Changing a minibinder against a Paraburkholderia lipocalin-like protein

The target is a lipocalin-like domain-containing protein from Paraburkholderia.

Target sequence: MTGHKFFAYVALTLTASASVCAAQTPHATINDFVGNWVVTDVIDYADISGGIPEAKRLLGMTMTITPQSMSFDSETCKPNTGFTVKRIDTLSALKYQFGLRMNETGLPATTVVVDSDNCFAVFRMDANRIVFGWDGIIVRALRDQ

Starting binder: MDILEFIDEMYEYFSKNGNEEKKKKLEELREVAKEIVKDLEEGDKEKVEKKLEKLKKKPKKPEDFIWFFIKMVKELVDEL

Co-folded model of the target and the binder:
């Protein structure tokens, strides 16, 4: 039984139209993050040596998440003990994971994170967007169907 | 020093969130940070930058909080 509950069907059917907002459900699971996410924005970067050229290189790149892996920039990471999905206080996470003093990311005050011991932390902004760090660069990505 | 205090706050944060691997990396970072604090107090930019370069070149990609630590220290070096 996956965490994906009831997706709206594609047609303009009378079914499920009121029930399709699922990105912020209390039963958030890795399945809510599965898919392809295209980097659309650079929010900040922590390493001046990588700087603007590296940040620009990430724009348009795809983060691919499966139940068993994350892939980005030609690297694939498989979590040693699986992914953990949990709700967190956003300001605390931004402070201690990204060194941000303010919420510059657009994340809600409480957000969902995919965490693991050896893979990337990926934060849910809304139904179609995530935030994550790569090589000291903080990016926002849009779901690509 | 502000650096060591911040590392201790990060350690508490990851302890409350149950991430043992990141806690261990923070313990290792704290030992390097003690050396960096001493180098900063002596104004030795070259020693600090060498230590930061080692943090960037680990066999595995550094955690996001390591990159942020590097950024914070480089800002202090730029003020020397």
């Amino acid at each position: 039984m996956t965490g994906h509950k009831f997706f709206a069907y594609v047609a303009l059917t009378l079914t499920a139209s009121a029930s399709v907002c699922a990105a912020q459900t209390p039963h958030a699971t890795i399945n809510d993050f599965v898919g392809n996410w295209v980097v659309t924005d650079v929010i900040d970067y922590a390493d001046i040596s990588g700087g603007i050229p590296e940040a620009k290189r990430l724009l348009g790149m795809t983060m691919t998440i499966t139940p068993q892996s994350m892939s980005f920039d030609s690297e694939t990471c498989k979590p040693n003990t699986g992914f953990t999905v949990k709700r967190i206080d956003t300001l605390s996470a931004l402070k201690y994971q990204f060194g941000l003093r303010m919420n510059e990311t657009g994340l809600p005050a409480t957000t969902v994170v995919v965490d693991s011991d050896n893979c990337f932390a990926v934060f849910r902004m809304d139904a179609n967007r995530i935030v994550f760090g790569w090589d000291g660069i903080i990016v926002r990505a849009l779901r690509d169907q | 020093m502000d650096i060591l205090e911040f590392i201790d706050e990060m350690y508490e944060y990851f302890s409350k969130n149950g991430n043992e691997e990141k806690k261990k990396k923070l313990e290792e970072l704290r030992e390097v940070a003690k050396e960096i604090v001493k180098d900063l107090e002596e104004g030795d930019k070259e020693k600090v930058e060498k230590k930061l370069e080692k943090l960037k070149k680990k066999p595995k990609k550094p955690e996001d909080f390591i990159w942020f630590f590097i950024k914070m220290v480089k800002e202090l070096v730029d003020e020397l």

All structures and binding effects described here are computed, not measured.

1. What does Y13E+F68L do to the starting design? Prediction: binding is much weaker, and the start remains the incumbent. Binder Tyr13 originally rests against target Ala93 and Tyr96, and binder Phe68 against target Phe98. The variant cannot be placed reliably, so lost aromatic packing is only a plausible cause.

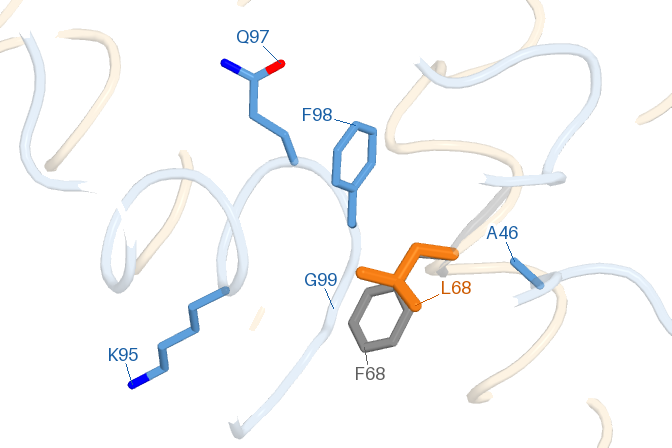
F68L overlaid on the earlier pose near target Ala46 and Phe98, with the old side chain gray, the new one orange and target residues blue. Only one of the repeated predictions is pictured each time, with dashes for its possible hydrogen bonds; the text counts only contacts that most of the models share.

2. How does F6Y+K71R fare? Prediction: affinity increases greatly, and both changes carry forward. Binder Tyr6 still touches target Lys95 and Tyr96 and adds a hydrogen bond to the Lys95 backbone. Binder Arg71 stays against target Ala46 while gaining a salt bridge to Asp44 and a hydrogen bond to the Tyr45 backbone. Adding polar bonds without sacrificing packing probably explains the gain.

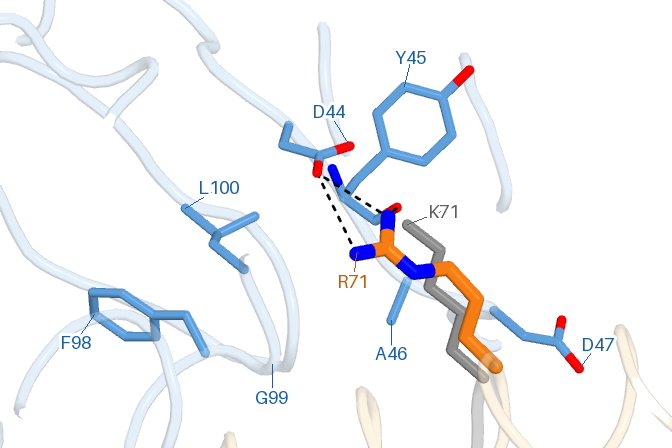
K71R beside target Asp44, Tyr45 and Ala46.

3. What follows from F65L+F68Y in helix 4? Prediction: affinity decreases sharply. Binder position 65 only grazes the target either way. Binder Phe68 nestles among target Tyr45, Ala46, Phe98, Gly136 and Ile138, whereas tyrosine keeps only Phe98 and Gly136, suggesting that a hydroxyl suits this largely nonpolar pocket poorly.

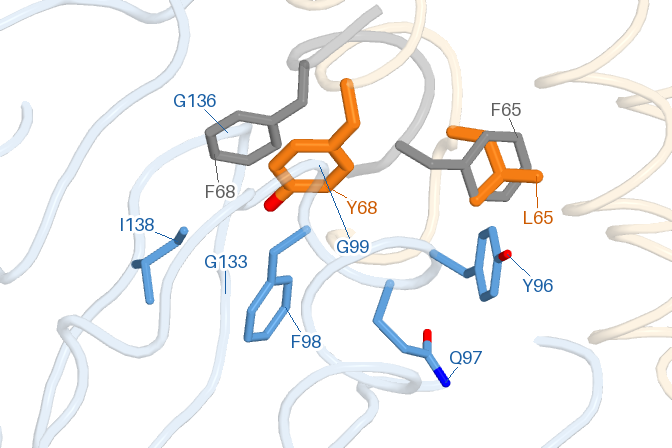
F65L+F68Y with target Tyr96, Phe98, Gly136 and Ile138.

4. What is the effect of W67N+F68W? Prediction: the pair weakens binding greatly. Binder Asn67 hydrogen-bonds to the target's Ile48 backbone but gives up tryptophan's contacts with Asp47, Asp135 and Gly136. Binder Trp68 leaves the pocket for target Gly99, perhaps because its ring is too large.

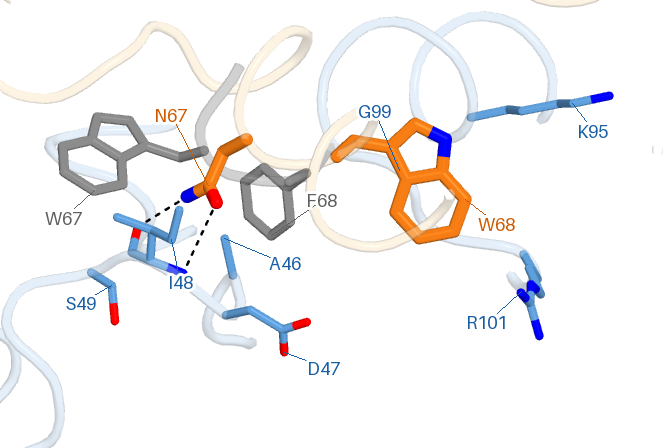
W67N+F68W near target Asp47, Ile48 and Gly99.

5. How does N19R+R71S compare with the incumbent? Prediction: this is a far weaker binder. In the incumbent, Asn19 hydrogen-bonds to target Asp115 and Arg71 pairs with target Asp44. No dependable pose emerges for the variant, though serine seems too short to replace arginine and lacks its charge.

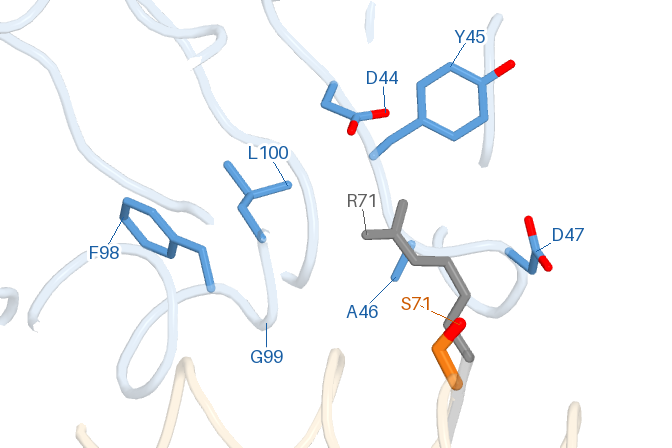
R71S beside target Asp44, Tyr45 and Ala46.

6. What happens with E63Q+F65P? Prediction: affinity decreases. Binder Glu63 only skims target Asp117, while Gln63 bonds to the target's Asn118 backbone and meets Cys119 and Phe120. Binder Pro65 loses phenylalanine's faint contacts and may strain helix 4, outweighing those additions.

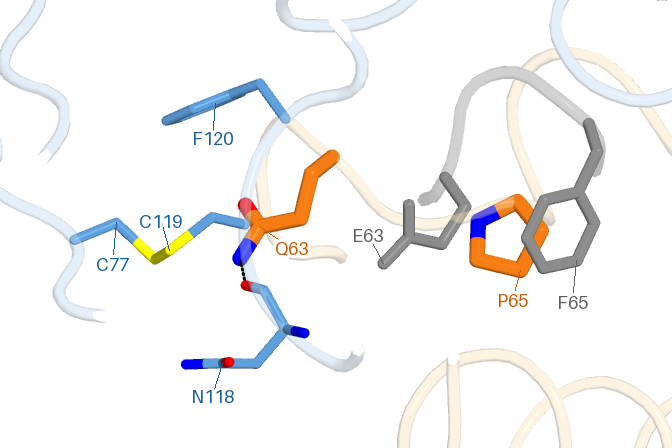
E63Q+F65P near target Asn118, Cys119 and Phe120, with the old binder overlaid on the new pose.

7. Where does Y6Q+R71M lead? Prediction: binding is far weaker. Binder Gln6 trades target Lys95 and Tyr96 for a backbone bond to Gly99. Binder Met71 retains target Ala46 but loses the links to Asp44 and Tyr45, so the step removes the polar bonds both positions gained in step 2.

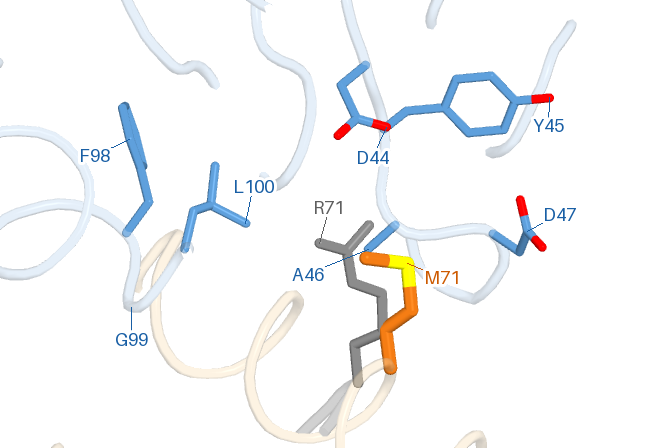
R71M with target Asp44, Tyr45 and Ala46.

8. What do two histidines, Y6H+W67H, do? Prediction: they weaken binding. Both rings preserve much of the packing, but binder His6 loses the hydrogen bond to the target's Lys95 backbone, and binder His67 the one to target Asp135. The smaller rings may lack the reach.

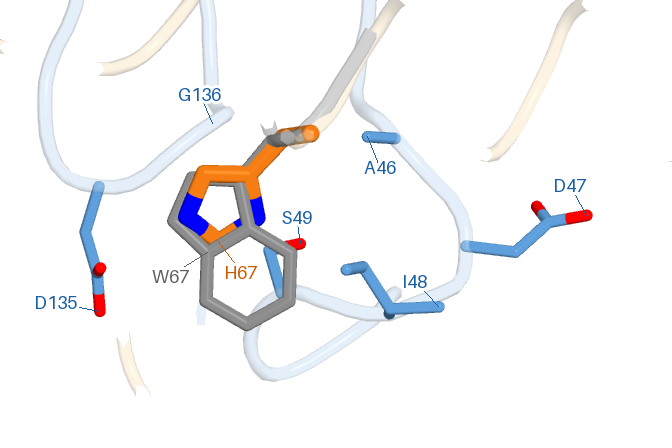
W67H near target Ile48, Ser49, Asp135 and Gly136.

9. How does the loop pair K61L+E63R perform? Prediction: affinity decreases greatly. Binder Leu61 loses lysine's salt bridge to target Glu75, while binder Arg63, at a previously marginal position, pairs with target Glu75 and Asp135. The binder also shifts, breaking links to target Lys86 and Asp47, so the relocated charge apparently cannot compensate.

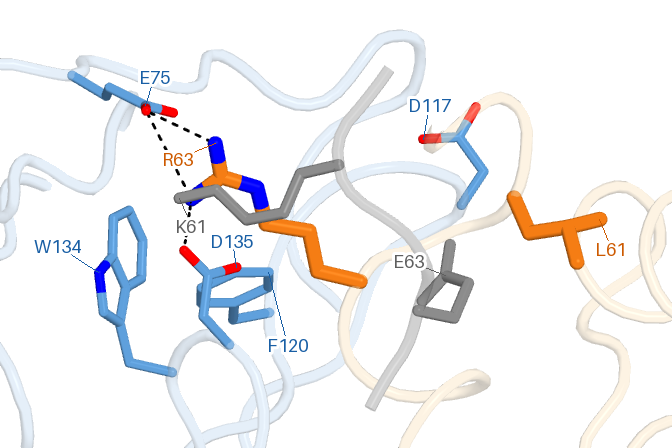
K61L+E63R with target Glu75, Trp134 and Asp135.

10. What comes of D64N+W67L? Prediction: binding is stronger, and this becomes the incumbent. Binder Asn64 stays against target Phe98 and bonds to the backbone at Gly133 and Gly136, where aspartate used Asp135 and Gly136. Binder Leu67 keeps only the packing against target Asp135 and Gly136, and binder Lys61 gains a salt bridge to that aspartate. Removing a negative charge beside an acidic loop may help, though neither change is tested alone.

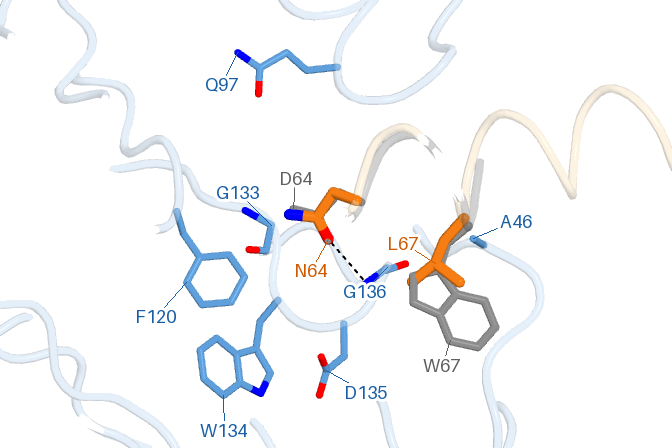
D64N+W67L beside target Gly133, Asp135 and Gly136.

11. How does Y13F+F68R affect the new incumbent? Prediction: it weakens binding severely. Binder residue 13 loses the hydroxyl that presumably bonds to target Gln97, and binder Arg68 offers a charge to the nonpolar pocket. Either could be costly, but the variant's placement is too uncertain to tell.

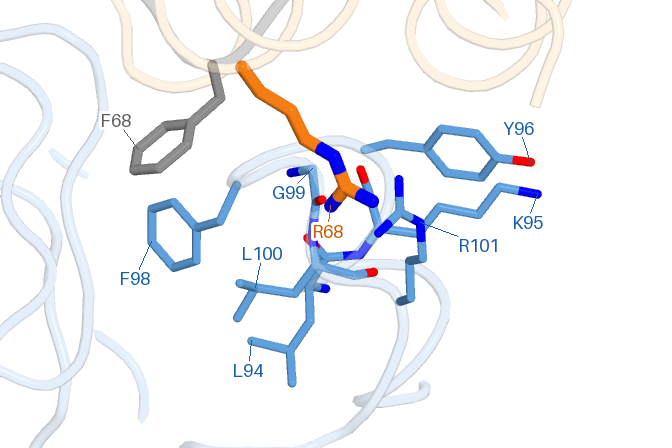
F68R overlaid on the earlier pose near target Phe98, Leu100 and Arg101.

12. What does G18N+M72D bring? Prediction: affinity increases, and both changes are kept. Binder position 18 makes no lasting contact before or after. Binder Asp72, unlike methionine, engages target Arg101 in a salt bridge, as binder Asp2 now does. Binder Tyr6 also moves toward that arginine, giving up target Tyr96 and the Lys95 backbone bond. Charge pairing is the likelier source of the gain.

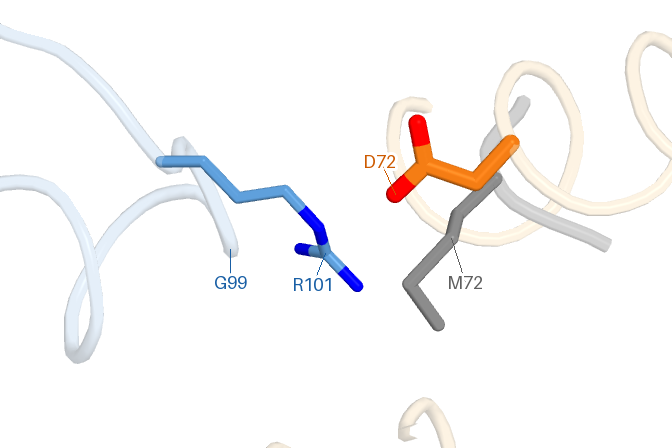
M72D with target Gly99 and Arg101.

13. What results from M10S+N64H? Prediction: a much weaker binder. Binder Ser10 touches target Tyr96 as methionine did, and binder His64 keeps target Phe98 and Gly133 while adding Trp134. These contacts do not readily explain the drop, although binder Asp2 and Tyr6 both let go of target Arg101.

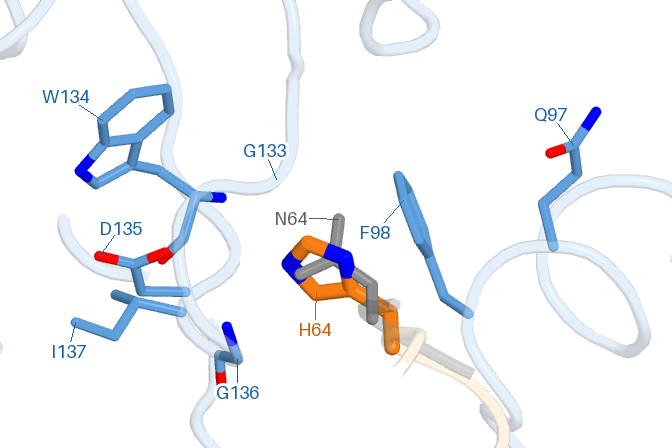
N64H near target Phe98, Gly133, Trp134 and Gly136.

14. How does Y6K+F65H turn out? Prediction: affinity decreases steeply. Binder Lys6 puts a positive charge where tyrosine lay against target Arg101, and binder Asp72 loses its bridge to that residue. Binder His65 gives up phenylalanine's contact with target Phe98. Repulsion and lost packing may both contribute.

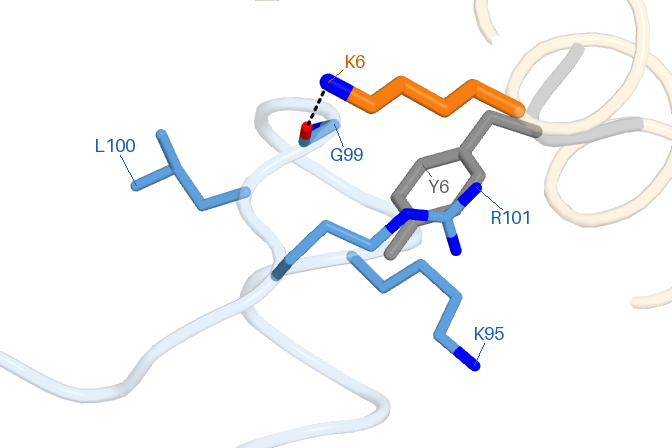
Y6K beside target Lys95, Gly99 and Arg101.

15. What about I3E+L67F? Prediction: binding is much weaker. Binder Glu3 turns a glancing contact with target Arg101 into a salt bridge, and binder Phe67 adds target Ile48 to leucine's contacts. The cost may lie elsewhere, as binder Phe14, Lys56 and Phe68 lose target Tyr96, Asp47 and Ala46, respectively.

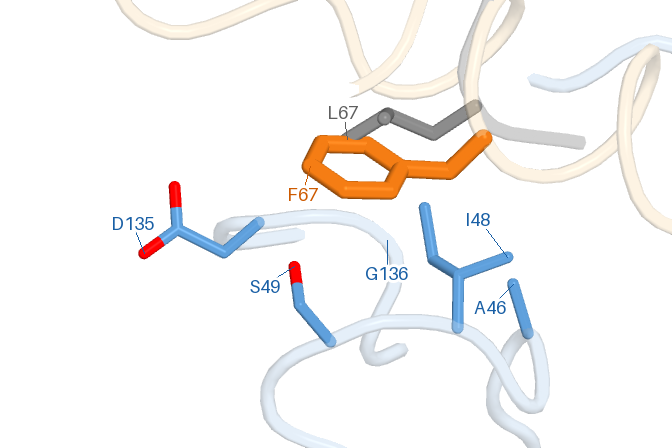
L67F with target Ile48, Asp135 and Gly136.

16. What does Y13E+F65N yield? Prediction: affinity decreases by a wide margin. The incumbent's Tyr13 lies against target Ile88 and Tyr96, and its Phe65 against target Phe98. Smaller polar groups probably cover these surfaces poorly, but there is no trustworthy pose to confirm it.

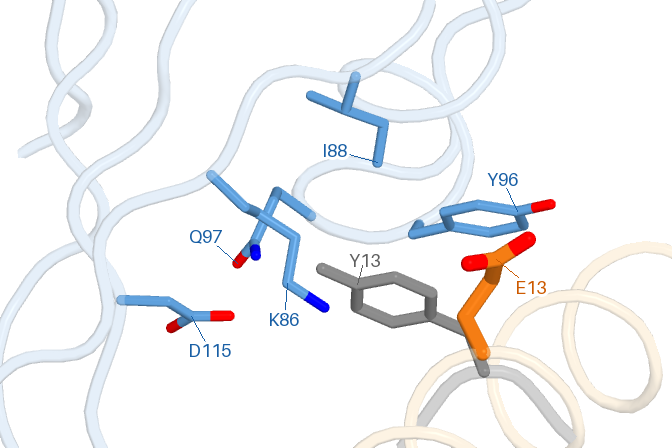
Y13E overlaid on the earlier pose near target Ile88 and Tyr96.

17. How does the binder respond to E21Y+K56D? Prediction: binding is far weaker. Binder Tyr21 settles against target Asp117, which glutamate only brushed. Binder Asp56 forfeits lysine's salt bridge to target Asp47, and reversing the charge there plausibly outweighs the added packing.

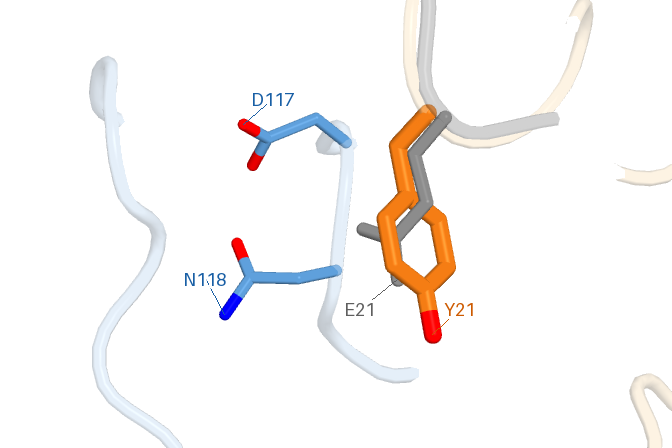
E21Y beside target Asp117 and Asn118.

18. What is the outcome of Y13N+K61N? Prediction: the pair greatly weakens binding. Binder Asn13 keeps target Tyr96 but loses Ile88, and binder Asn61 loses lysine's bridges to target Glu75 and Asp135. Short, neutral asparagine seems unable to fill either role.

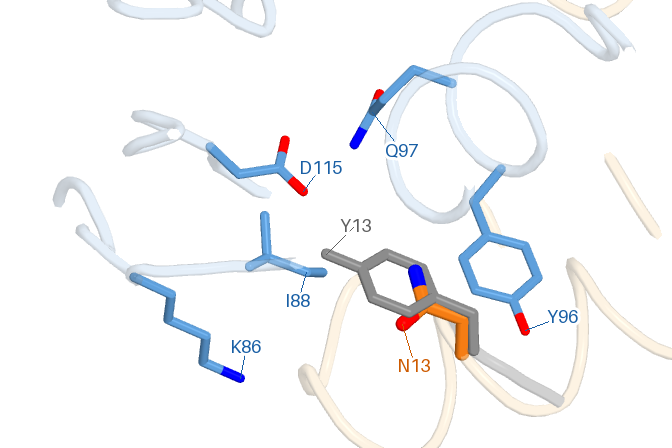
Y13N with target Ile88 and Tyr96.

19. How does E9Y+F68Y compare? Prediction: affinity decreases sharply. The changes remove binder Glu9's charge pairing with target Lys95 and again add a hydroxyl at binder position 68. The variant has no reliable placement, but the result is consistent with step 3.

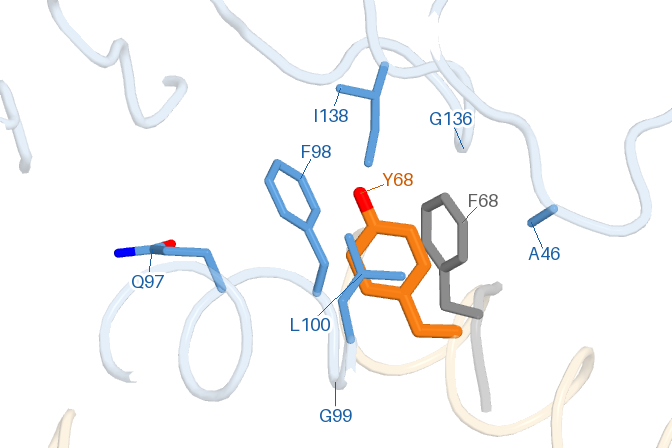
F68Y overlaid on the earlier pose near target Phe98, Leu100 and Ile138.

The best design is the incumbent from step 12, carrying F6Y+G18N+D64N+W67L+K71R+M72D. It is expected to be a much stronger binder than the start.

Final binder: MDILEYIDEMYEYFSKNNNEEKKKKLEELREVAKEIVKDLEEGDKEKVEKKLEKLKKKPKKPENFILFFIRDVKELVDEL

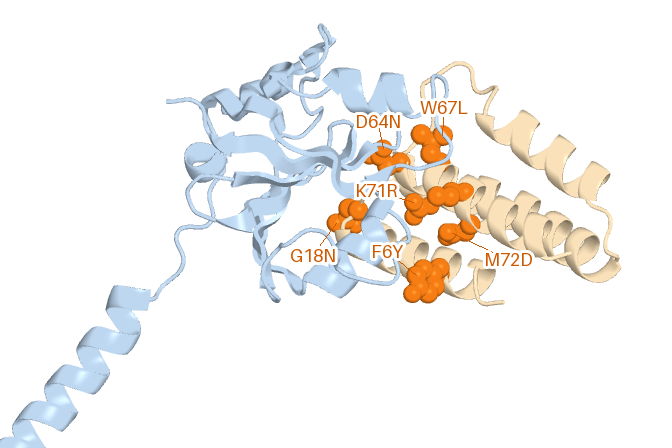
The final complex, with the target pale blue, the binder pale orange and side chains that differ from the start as orange spheres.

The predictions favor a nonpolar center bordered by matched charges, though paired changes leave each position's share uncertain. On the binder, they favor Phe68 in the pocket around target Phe98 and Ile138, Phe65 against target Phe98, and Met10, Tyr13 and Phe14 around target Tyr96. Along the target's Gly133 to Gly136 stretch, they prefer neutral, hydrogen-bonding Asn64 together with compact Leu67.

Around that center, they favor positive binder residues facing target acids: Arg71 at Asp44, Lys56 at Asp47, and Lys61 at Glu75 and Asp135. Target Lys95 and Arg101 suit the binder's acidic Glu9, Asp2 and Asp72, with the Tyr6 ring alongside. The predictions argue against replacing binder Phe68 or Tyr13, putting proline in helix 4, removing or reversing paired charges, and adding contacts at the expense of well-matched ones elsewhere.